Scientist: The target is a DUF6908 domain-containing protein from an unclassified Flavobacterium: METLNTKSRTIFCALIERMGTLDYLKFTNEPMMPLVIEYLNLTISTRFGKGKLYSLCHYFKQNGDQMQDPEMCFIVVDNRTEANSDIDLVSIIPYMFQQALGGIYQESIRFENFKIAEINEKIQRDHTLFADFWLRNIFESGYLDEKM

The starting nanobody, numbered sequentially along its chain, is: QVQLVESGGGLVQAGGSLRLSCAASGRTESIHMAGWFRQAQGKEREFVATISFSISITYYTNSVKGRFTISRDDATNTVYLQMNSLKPEDTAIYYCAAVAVDEDDSDNINNAEEYWGQGTQVTVSS

The predicted pose of the binder on its target:
Amino acid sequence: METLNTKSRTIFCALIERMGTLDYLKFTNEPMMPLVIEYLNLTISTRFGKGKLYSLCHYFKQNGDQMQDPEMCFIVVDNRTEANSDIDLVSIIPYMFQQALGGIYQESIRFENFKIAEINEKIQRDHTLFADFWLRNIFESGYLDEKM
Amino acid sequence: QVQLVESGGGLVQAGGSLRLSCAASGRTESIHMAGWFRQAQGKEREFVATISFSISITYYTNSVKGRFTISRDDATNTVYLQMNSLKPEDTAIYYCAAVAVDEDDSDNINNAEEYWGQGTQVTVSS
């Protein structure tokens, strides 16, 4: 079960920080697709601690419908405290990939009774590699830049 | 351990088409993702398109959706970028990139290596 790299974890934590107390935040960055982060209001137990489930999704419109391109879901285990803010205390584990064009839906981790029940290690590794690329692209495209 | 060589760039009129190729050599079985980036003069390099080999997905930057298609030929270890309806704004050096993981170290994704080609110029005249 792979976690995102340090740069990706830093970027994801910055997205969560922008949410503040909200369970949902939309980032706009014209002409790029909007980006949505959402807390899914679910926690699960992991060997690293309690994980909160998040969705990260790019949307585009097709005939008035909002379409995912892509959506990924993540387990976020944040063990940082006021005394220790080291990013190495954060684990972010992708578990789902969805893309509306092409009808793609892939789960790499299945949950049961609020715990991890099954892991497809090969798919989960490739979800993690893609998410590392995707988060770098989100950052470099300016989604976290301050806007006037 | 992986080498990437781009070809297919050139000069084309607006509305035209080009097909870029990225031939991979070396330990090509270790490649998990490949893609195209571009850099216009005076700008930072930007993402264009990517293809994930193991999970068979493609992803495009918004400005090229519907015009560009990334594809892979497993038999020749080649990744293509078909560029249609080209615009002057597509003028850039196009780079092929790949992400490789040694299967002997498959339990440690932090050993992923990033490889880049030298780039091929695409110029779209109005």

Where does it sit?

Colleague: Mainly against the target's helical stretch from Lys122 to Arg136, with neighboring strands and the N-terminal loop. All three CDRs and some framework residues take part. The structures and binding effects here are all predictions, and none is measured. Each mutant is compared with the template, the best design so far.

Scientist: Is I55T+I109L predicted to be better, worse or tied?

Colleague: Much worse. Binder Ile55 in CDR2 lies against target Ile123 and Asp126, while Ile109 in CDR3 touches target Glu2, Arg125, Thr128 and Leu129. The mutant has no reliable pose, and neither replacement can be singled out.

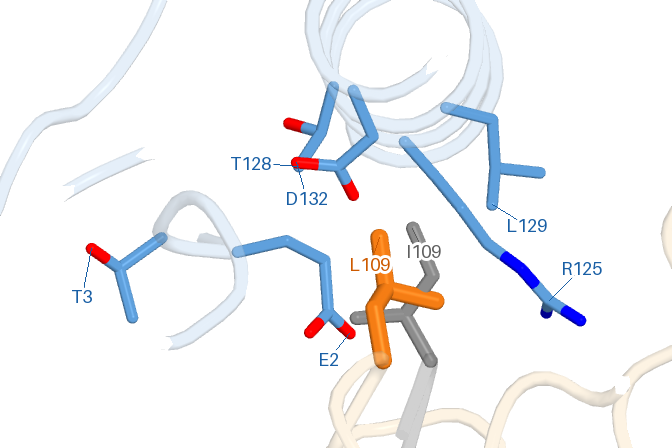
I109L beside target Glu2, Arg125, Thr128 and Leu129, with the old side chain gray, the new one orange and the target blue. In every panel, a dashed line is a polar contact in that particular model; only those that persist from model to model count as bonds in the text.

Scientist: Is H32N+I57L worth synthesizing for tighter binding?

Colleague: No, it is predicted to bind far worse. In CDR1, Asn32 keeps histidine's contact with target Leu129 but loses its hydrogen bond to Asp126. In CDR2, Leu57 still meets target Phe97 and Phe130. The missing bond or leucine's different branching could be responsible.

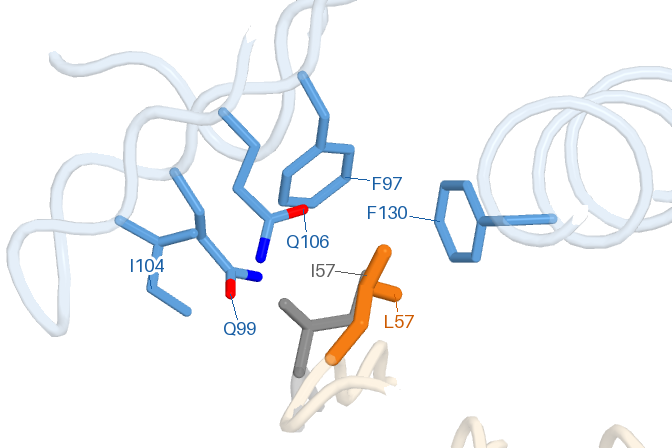
I57L near target Phe97 and Phe130.

Scientist: Does H32W+I109F improve on the template?

Colleague: No, predicted binding falls sharply. Both binder positions border target Leu129, and larger rings may crowd that helix, but no dependable pose emerges to confirm it.

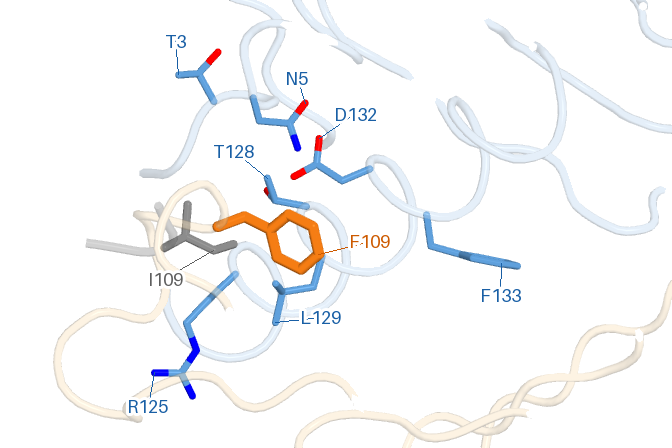
I109F, overlaid on the earlier design's pose, near target Arg125, Thr128 and Leu129.

Scientist: How would you tag I109D?

Colleague: A predicted tie, so Ile109 stays. Aspartate gives up the contacts with target Arg125, Thr128 and Leu129 and sits near the like-charged Glu2. That sounds costly, so the tie suggests that isoleucine's packing here contributes little.

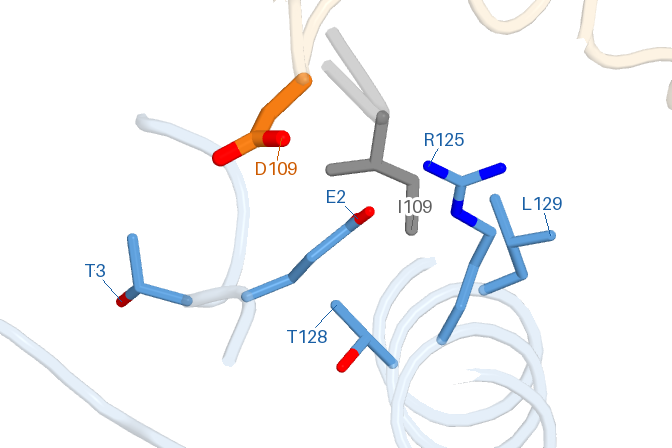
I109D near target Glu2, Arg125, Thr128 and Leu129.

Scientist: Would Y59I be worth making?

Colleague: No, binding is expected to be much weaker. Binder Tyr59 in CDR2 hydrogen-bonds to target His58 and nestles against Pro70, Phe130, Phe133 and Trp134. With isoleucine, no convincing pose remains. Hydrophobicity alone seems insufficient, and the broad ring probably spans this aromatic patch in a way a shorter, branched side chain cannot.

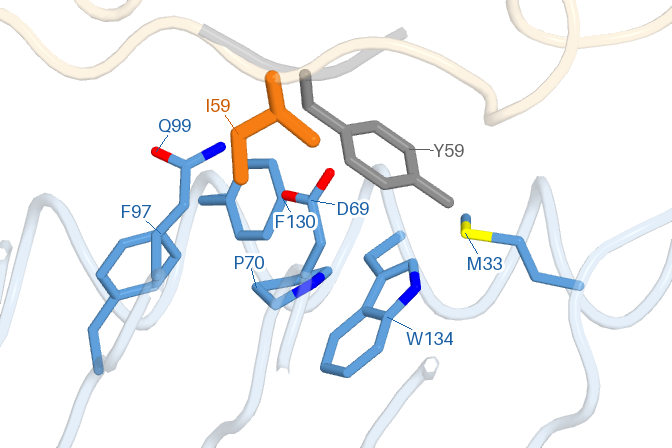
Y59I among target Pro70, Phe130 and Trp134.

Scientist: Against the template, does S52R+I55S bind more tightly?

Colleague: Yes, predicted binding improves, and this becomes the template. In CDR2, Ser52 has no steady contact, whereas Arg52 forms a salt bridge with target Asp126, hydrogen-bonds to Gln106 and rests on Phe130. Ser55 only grazes Gln106 and Asp126, giving up isoleucine's packing and backbone hydrogen bond. Binder His32 and Ser54 also lose their bonds to Asp126. The smaller residue may make room for arginine, but the credit belongs to the pair.

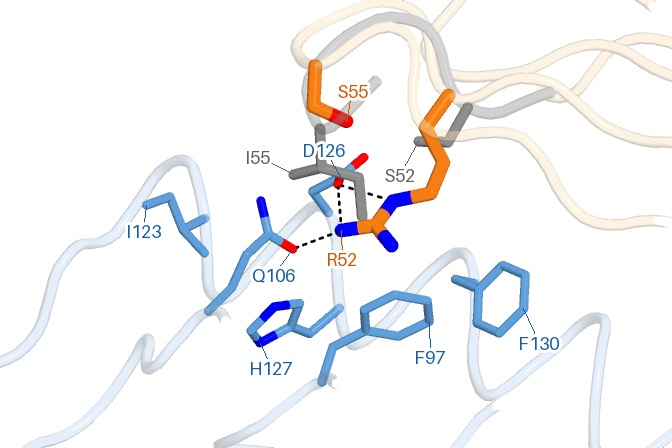
S52R+I55S near target Gln106, Ile123, Asp126 and Phe130.

Scientist: Better, worse or tied for T50P+A112P?

Colleague: Far worse, by prediction. Binder Thr50 in CDR2 leans on target Phe133, while Ala112 in CDR3 just brushes Leu129. Proline restricts the backbone and removes its amide hydrogen, so either replacement could distort the nanobody. The mutant has no trustworthy pose to inspect.

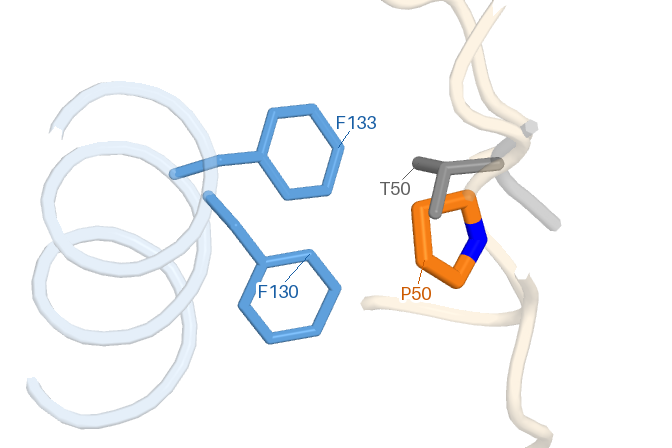
T50P beside target Phe130 and Phe133.

Scientist: Is S56D a candidate for synthesis?

Colleague: Probably not, as predicted binding looks unchanged. Neither residue at this CDR2 position contacts the target steadily, so the added charge has no obvious partner. Binder Ser54 regains its hydrogen bond to target Asp126, but Ser56 stays.

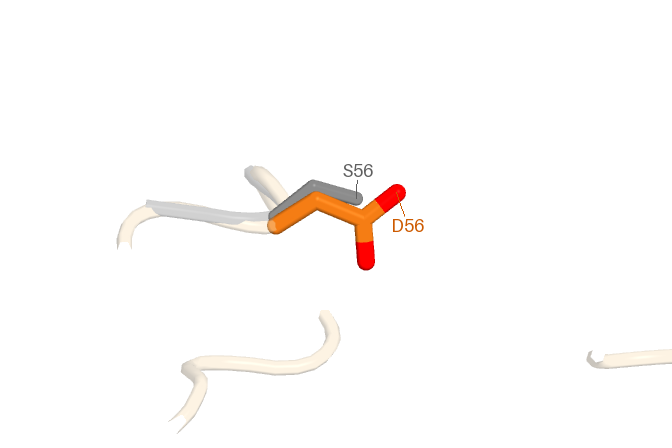
S56D, with no target residue close enough to draw.

Scientist: Does R52G+I57V strengthen binding?

Colleague: No, it weakens greatly in the prediction. Gly52 loses arginine's salt bridge, hydrogen bond and packing. Val57 keeps target Phe97 but no longer reaches Ile104 or Gln106. Shrinking both side chains may leave CDR2 underpacked, despite new contacts from binder Met33, Phe53 and Ser54.

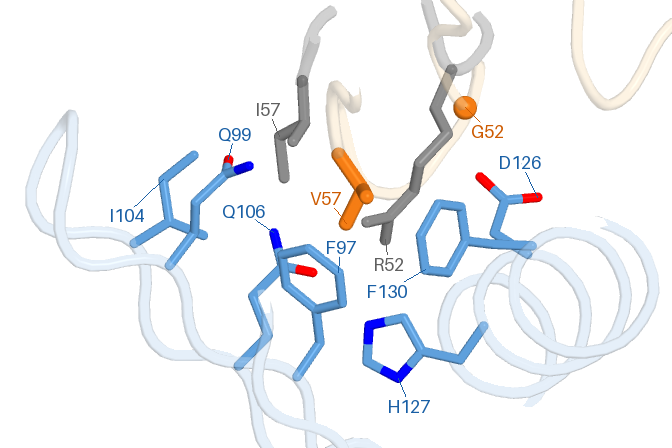
R52G+I57V near target Phe97, Ile104, Gln106, Asp126 and Phe130.

Scientist: What tag does R52Y get?

Colleague: A computed tie, so Arg52 stays. Tyrosine trades the salt bridge and hydrogen bond for packing against target Asp126, Leu129 and Phe130. The backbones of binder Ser54 and Ser55 now bond to target Asp126 and Gln106, while binder Met33 loses touch with Phe130 and Phe133. Positive charge appears dispensable here.

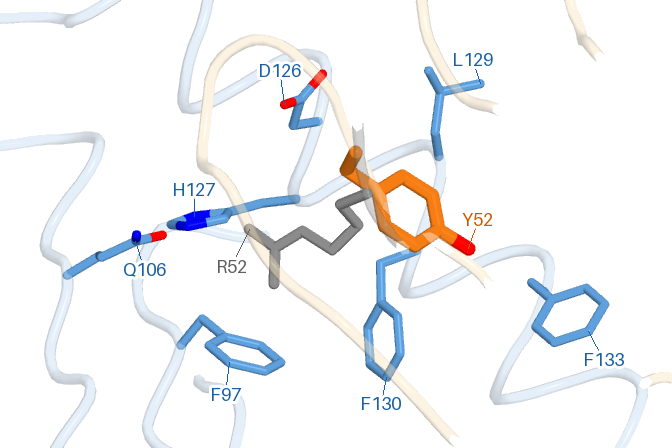
R52Y near target Asp126, Leu129 and Phe130.

Scientist: Should Y59G+V101I be made for tighter binding?

Colleague: No, it is expected to bind far worse. Glycine removes the ring that covers target Pro70, Phe130 and Phe133, while isoleucine enlarges a CDR3 residue touching Leu129. No credible pose results. Given Y59I, losing tyrosine is the likelier cause, though V101I is not tested alone.

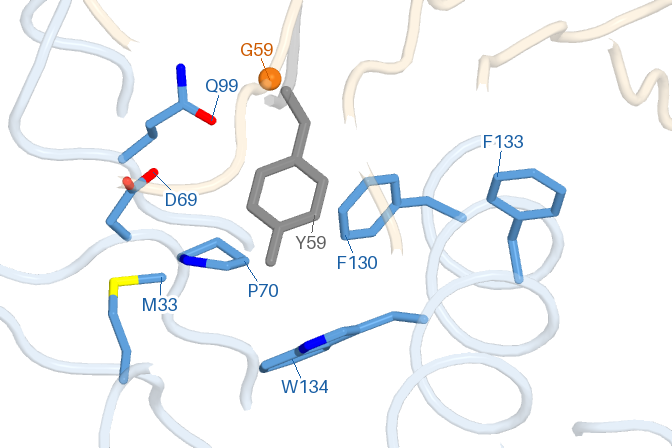
Y59G near target Asp69, Pro70, Phe130 and Phe133.

Scientist: Is I57Q+Y59T an improvement over the template?

Colleague: No, modelled binding drops steeply, and the pose is uncertain. Binder Ile57 and Tyr59 cover largely nonpolar surface, including target Phe97, Ile104, Phe130 and Phe133. Polar replacements plausibly suit it poorly, although their separate effects are unknown.

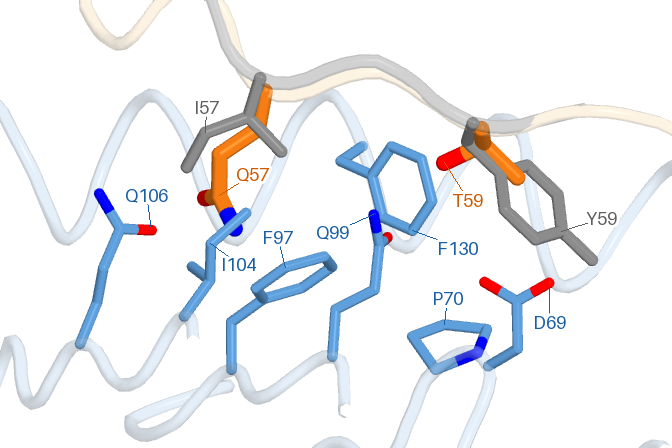
I57Q+Y59T, overlaid on the earlier design's pose, near target Pro70, Phe97, Ile104 and Phe130.

Scientist: And R52T: better, worse or tied?

Colleague: Predicted better, so it becomes the template. Thr52 simply sits against target Asp126, without arginine's salt bridge or hydrogen bond. Binder Met33 gains contact with target Leu129, Thr50 with Phe130, and Ser54 with Lys122, while a few contacts elsewhere disappear. A compact side chain may let the neighbors settle against the helix, whereas arginine and tyrosine seem to trade that fit for contacts of their own.

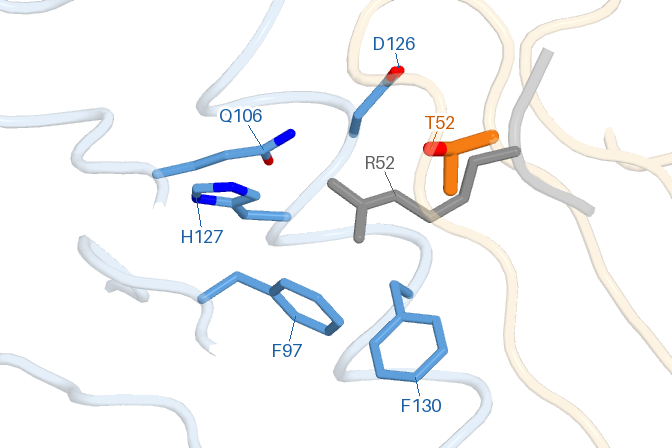
R52T near target Gln106, Asp126 and Phe130.

Scientist: Does M33V+I57V merit synthesis?

Colleague: No, predicted binding is much poorer. Binder Val33 in CDR1 keeps target Leu129 and Val57 keeps Phe97, but both lose Phe130. Binder Tyr59 also slips off Phe133. The shorter side chains probably leave these rings poorly covered, though the blame cannot be divided.

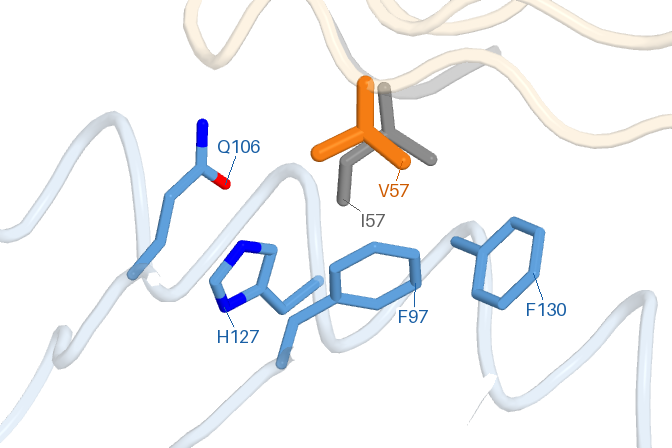
I57V near target Phe97 and Phe130.

Scientist: Does N110R bind better than the template?

Colleague: No, the two are predicted to be on a par, so Asn110 stays. This CDR3 asparagine touches target Asn5, whereas arginine loses that contact and approaches the like-charged Arg9. As with I109D, this edge seems to tolerate an unfavorable charge.

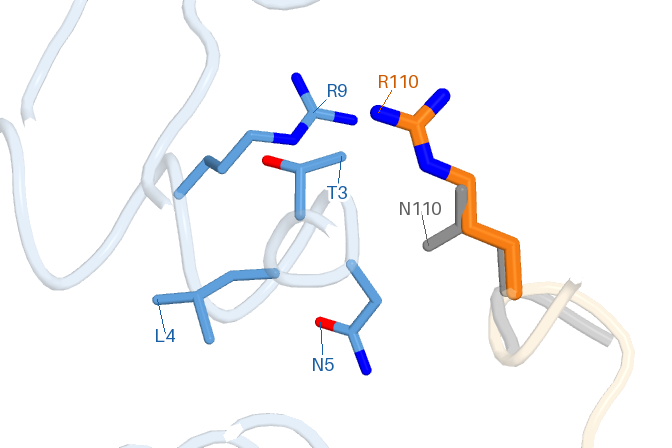
N110R near target Asn5 and Arg9.

Scientist: Which design comes out best overall?

Colleague: The one carrying S52T+I55S relative to the start: QVQLVESGGGLVQAGGSLRLSCAASGRTESIHMAGWFRQAQGKEREFVATITFSSSITYYTNSVKGRFTISRDDATNTVYLQMNSLKPEDTAIYYCAAVAVDEDDSDNINNAEEYWGQGTQVTVSS

It is predicted to bind far better than the starting nanobody, with a confidently modelled interface. Its Ser55 now hydrogen-bonds to target Asp126 and, through the backbone, to Gln106.

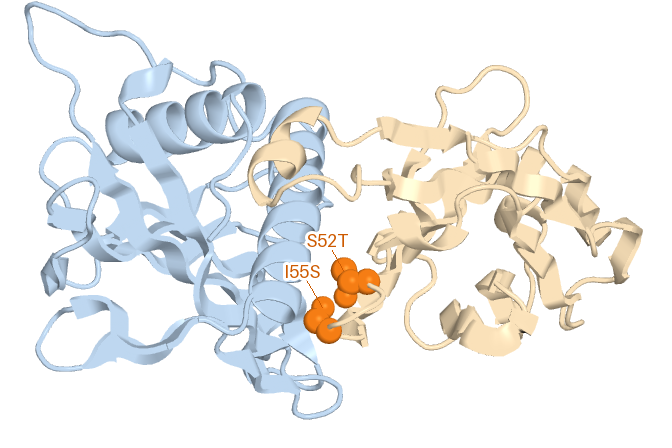
The final complex, with the target pale blue, the binder pale orange and side chains that differ from the start as orange spheres.

Scientist: So what does this target want from a binder?

Colleague: The predictions favor thorough coverage of its nonpolar patch around Phe97, Leu129, Phe130 and Phe133. Binder Tyr59 is the clearest requirement, since every mutant lacking that ring fares far worse. Hydrophobic Met33 and Ile57 also look worth keeping, as do His32 and Thr50, although all four are changed only in pairs.

Beside target Asp126, the predictions favor small polar residues, Thr52 with Ser54 and Ser55, and no salt bridge is needed there. Farther out, binder Lys65 and Glu114 pair with target Asp69 and Arg136, but their importance is untested. Adding charge at binder 56, 109 or 110 brings no predicted gain. The combinations to avoid shorten the side chains covering the target's aromatic rings or make them polar, put bulky rings at both 32 and 109, or put prolines at both 50 and 112.